Researcher: The target is a Bacteroides porin family protein: MKKIILFLFAVAFFAMNSNAQWGVKAGYGMSKSTGSDARFMPAFYVGGFYDIKASEHFYIQPQLLFSAEGSKYRQGGTTYMTAHAYFAELPVLASYRIELCKNSRLNFNVGPYVSLGLFGKTKYGGIEENTFHSGVERVDYGAMAGVDYEVGHFVYSLMYKQGLQSFDIYGKGKSVGLSAGVGYKF

The starting design is a 65-residue minibinder: SEEEERKEAALKLALSIVQAHISIVKAQLADVDDDDDDEEEKEPLERMLSIFKSMEATVKFLLSQ

Where does it sit?

Modeller: Its two helices, joined by an acidic loop, lie across the target's largely hydrophobic strands, from L100 and F108 through L158 to Y28 and M30. Every structure and outcome here is a computed prediction, untested by experiment. Each step mutates the parent, the best binder so far.

Researcher: Suppose D37A/L62I were introduced. What would happen to binding?

Modeller: It would probably weaken, so the parent stays. In the loop, A37 only grazes target R74, where D37 had no steady partner. In helix 2, I62 rests against target Y149 as leucine did. Binder D35 even gains a salt bridge to target R39, so the contacts don't explain the decline.

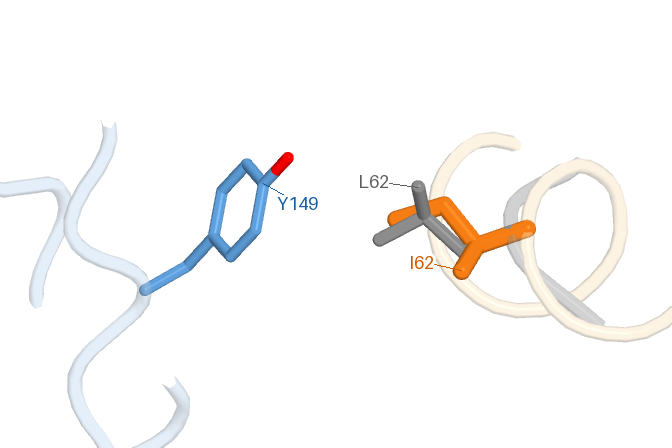
L62I beside target Y149, with the old side chain gray, the new one orange and target residues blue. Each close-up shows one of several predicted models, with close polar atoms joined by dashes; the description keeps to bonds found in a majority of the models.

Researcher: Next is M48E. What happens to binding?

Modeller: Predicted binding falls sharply, and we keep the parent. M48, in helix 2, lies over target Y28, G29 and M30; with glutamate, the binder has no reliable placement. Burying a charge on that nonpolar patch is probably costly.

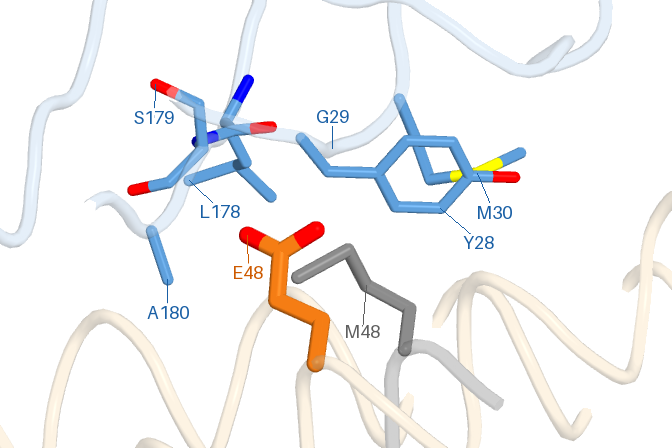
M48E with target Y28, G29 and M30.

Researcher: If you tried Q28N/D37P, what would you anticipate?

Modeller: A large predicted improvement, making this the parent. N28, in helix 1, keeps glutamine's contact with target F40. P37 has no steady partner, but binder E40 gains a salt bridge to target K72. Proline may restrain the loop, though neither mutation can be credited alone.

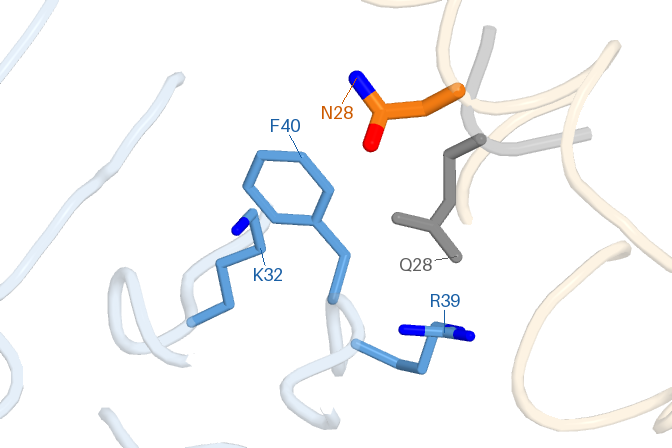
Q28N near target K32, R39 and F40.

Researcher: Suppose we add L11W. How would binding respond?

Modeller: It would likely weaken, so L11 stays. Tryptophan keeps this helix 1 position's contacts with target L100 and L106 and reaches Y149. However, binder L62 loses that tyrosine, and binder E40 and E41 lose salt bridges to target K72 and R39. The bulky ring may shift the whole binder.

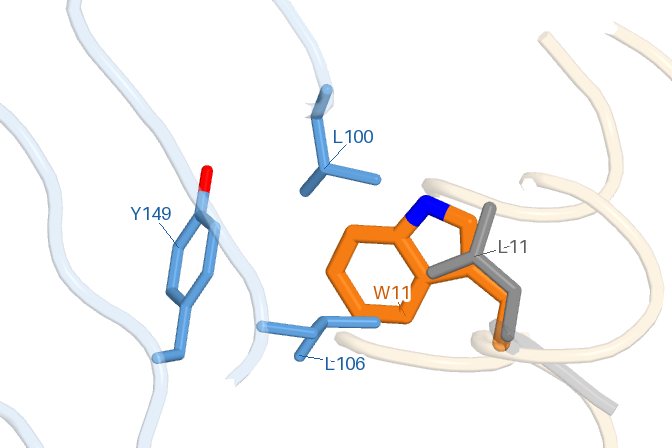
L11W with target L100, L106 and Y149.

Researcher: What happens with D38R/L45R?

Modeller: Computed binding drops steeply, with no trustworthy pose, and the parent stands. Loop residue D38 had no steady partner, while L45 in helix 2 touched target M30 and F40. Arginine could disrupt that hydrophobic contact or repel the target's nearby basic residues; the pair leaves the cause open.

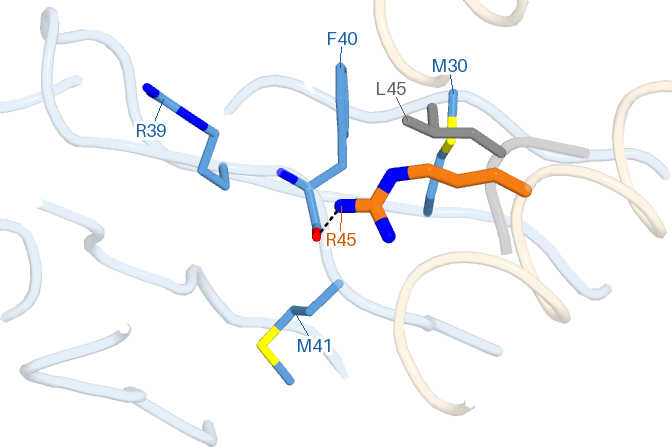
L45R near target M30, R39, F40 and M41.

Researcher: If you tried V18Q, what would you expect?

Modeller: A large predicted decline, so valine stays. V18, in helix 1, meets target L158, and the glutamine variant finds no convincing position on the target. A longer, polar side chain probably fits poorly against that leucine.

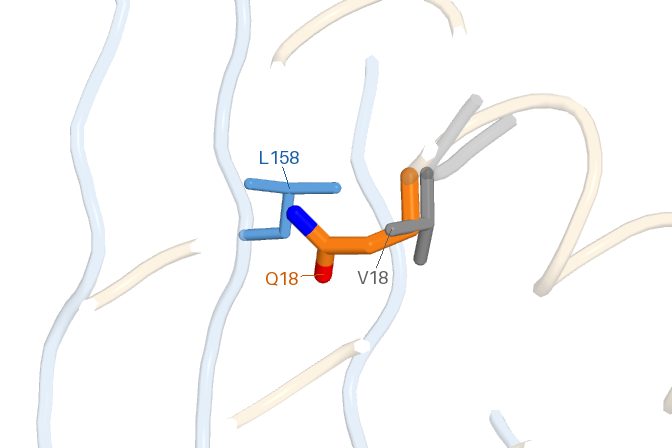
V18Q beside target L158.

Researcher: Suppose V18P/I24A were introduced. What then?

Modeller: Binding would probably weaken greatly, so neither is kept. P18 still meets target L158, but A24 only brushes F40 and L178, where isoleucine sat against L178. Helix 1 contacts rearrange: binder I17 trades target F108 for L158, and binder A10 loses target I98. Proline may distort the helix, and alanine may leave a gap.

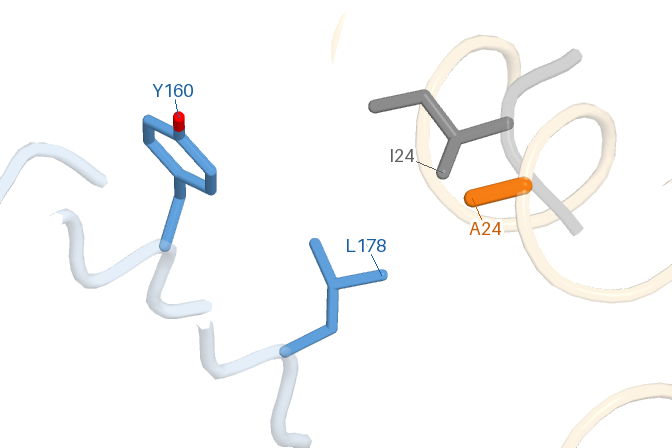
I24A near target Y160 and L178.

Researcher: Next is P44L. What does binding do?

Modeller: Predicted binding increases, and this becomes the parent. Early in helix 2, proline touched only target P42. Leucine reaches Y28, M30, F40 and M41 as well, so it plausibly fills a hydrophobic patch that proline left uncovered.

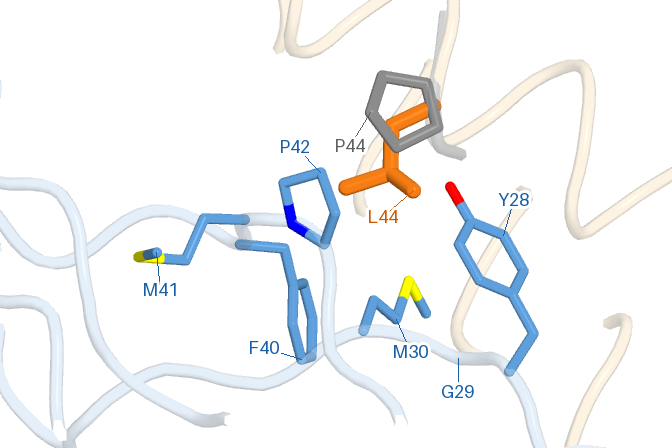
P44L among target Y28, M30, F40, M41 and P42.

Researcher: If you tried A14T, what would you anticipate?

Modeller: Essentially no predicted change, so alanine stays. In helix 1, A14 touches target L106 and F108, while threonine touches V147 instead. The exchange appears roughly even.

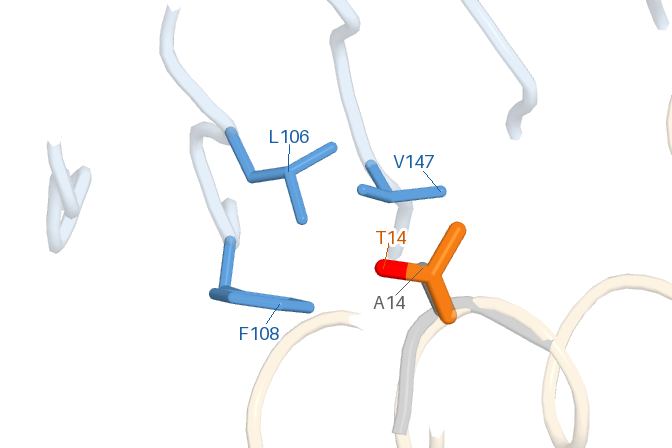
A14T with target L106, F108 and V147.

Researcher: Suppose N28S were introduced. Would binding change?

Modeller: Probably very little, and we keep N28. Serine still meets target F40, binder I24 joins it there, and binder D31 gains a backbone hydrogen bond to target R39. Either small polar side chain seems adequate.

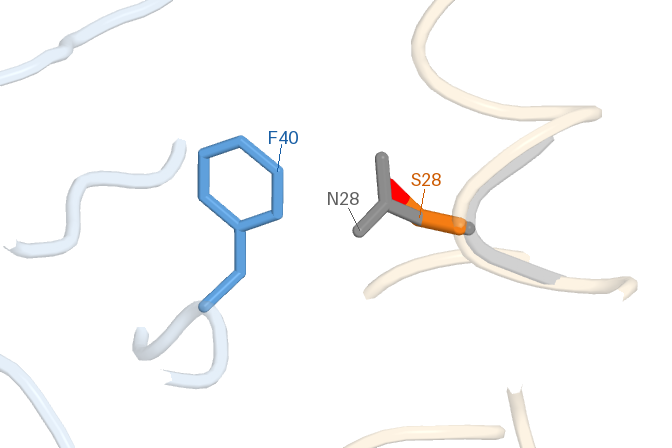
N28S beside target F40.

Researcher: What happens to binding with V25I/L62R?

Modeller: It decreases in the model, leaving the parent in place. In helix 1, I25 skims target M30, as valine did, and also L178. R62 hydrogen-bonds to target Y149, replacing leucine's packing. Binder H21 loses target L158 and its bond to the M159 backbone, and binder F52 loses target L178. Those central losses may outweigh the new bond.

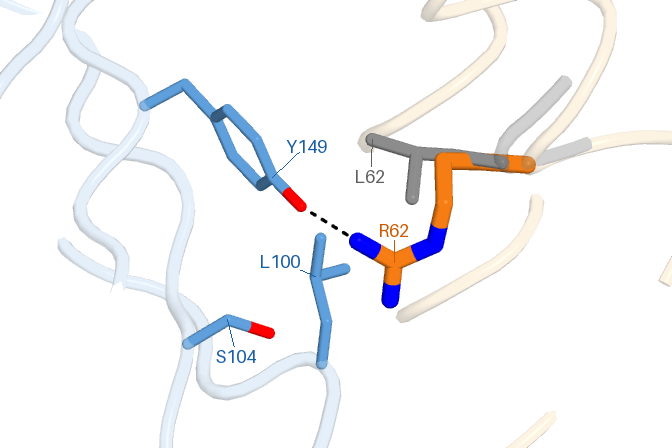
L62R near target L100, S104 and Y149.

Researcher: If you tried A10P/L44R, what would you expect?

Modeller: A severe predicted decline with no dependable pose, so both are dropped. A10 lay against target I98 and F108, and L44 covered the patch around target M30 and F40. Proline could break helix 1, and arginine brings charge to a nonpolar surface. Either might suffice.

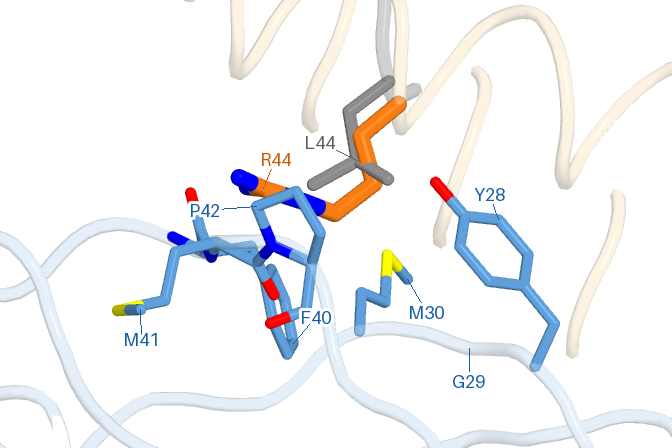
L44R laid onto the parent's pose, with target Y28, M30, F40, M41 and P42.

Researcher: Suppose we introduce M48S. How would binding fare?

Modeller: It would likely weaken greatly, so methionine stays. Serine gives up target Y28 and G29 and hardly reaches M30, although binder V25 now leans on M30. Together with M48E, this suggests the position needs both reach and nonpolar character.

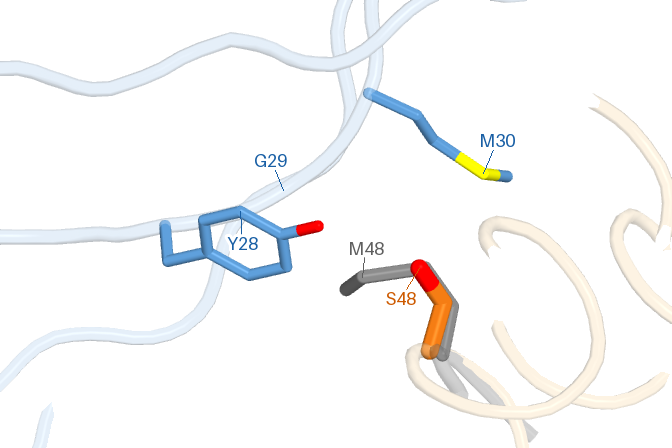
M48S with target Y28, G29 and M30.

Researcher: Next is H21F/D31K. What happens?

Modeller: Predicted binding stays put, as does the parent. Both lie in helix 1. Phenylalanine loses histidine's hydrogen bond to the target's M159 backbone, but packs against L158, M159, Y160 and L178. K31 gives up aspartate's faint contact with target R39, while binder D36 gains contacts with target R39 and G77. Added packing may offset the lost bond.

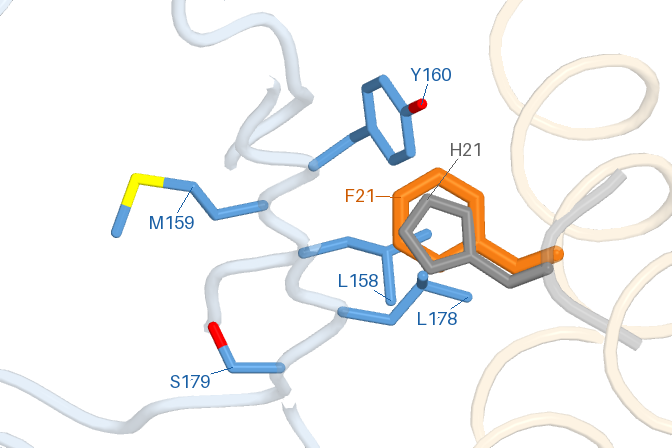
H21F with target L158, M159, Y160 and L178.

Researcher: If you tried E41Y/L44M, what would you anticipate?

Modeller: Essentially no change in predicted binding, so the parent remains. In helix 2, Y41 trades glutamate's salt bridge with target R39 for packing against R39 and F40. M44 keeps leucine's contacts except target Y28. Binder D36 swaps a backbone hydrogen bond to target R74 for a salt bridge and reaches G77. These exchanges seem to balance.

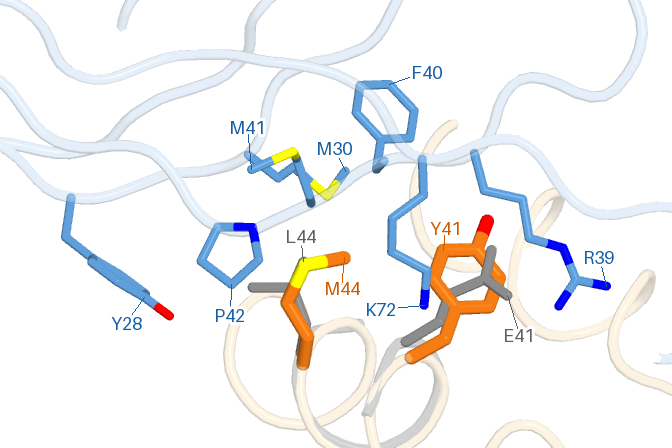
E41Y/L44M with target Y28, M30, R39, F40, M41 and P42.

Researcher: Which design is best overall?

Modeller: The one carrying Q28N/D37P/P44L, with a confidently modelled interface and predicted binding far better than the start: SEEEERKEAALKLALSIVQAHISIVKANLADVDDDDPDEEEKELLERMLSIFKSMEATVKFLLSQ

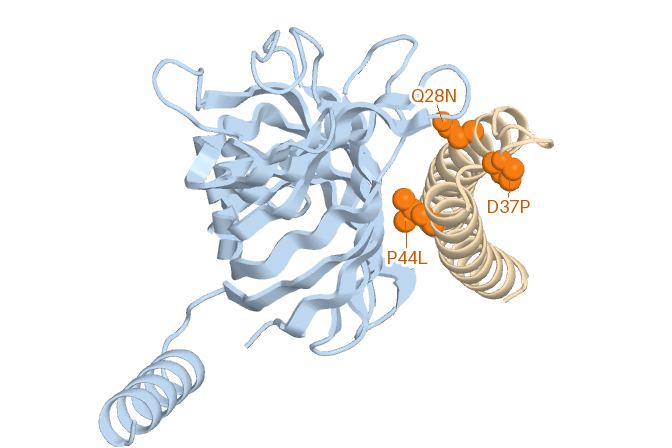
The final complex, with the target pale blue, the binder pale orange and side chains that differ from the start as orange spheres.

Researcher: What does this target want from a binder?

Modeller: The predictions favor nonpolar side chains fitted to its strands. On the binder, that means methionine at 48 over target Y28, G29 and M30, leucine or perhaps methionine at 44 by target F40 and P42, and valine at 18 against target L158. At 11, leucine is favored over tryptophan. Binder F52 and M55 also cover target L158, though neither is varied here.

Binder position 21 appears to accept histidine or phenylalanine, 14 alanine or threonine, and 28 asparagine or serine. Acidic residues in and just after the loop complement target R39, K72 and R74.

The predictions argue against glutamate or serine at binder position 48 and glutamine at 18. From paired mutations, and so less certainly, they also disfavor arginine at 44, 45 or 62 and proline within helix 1.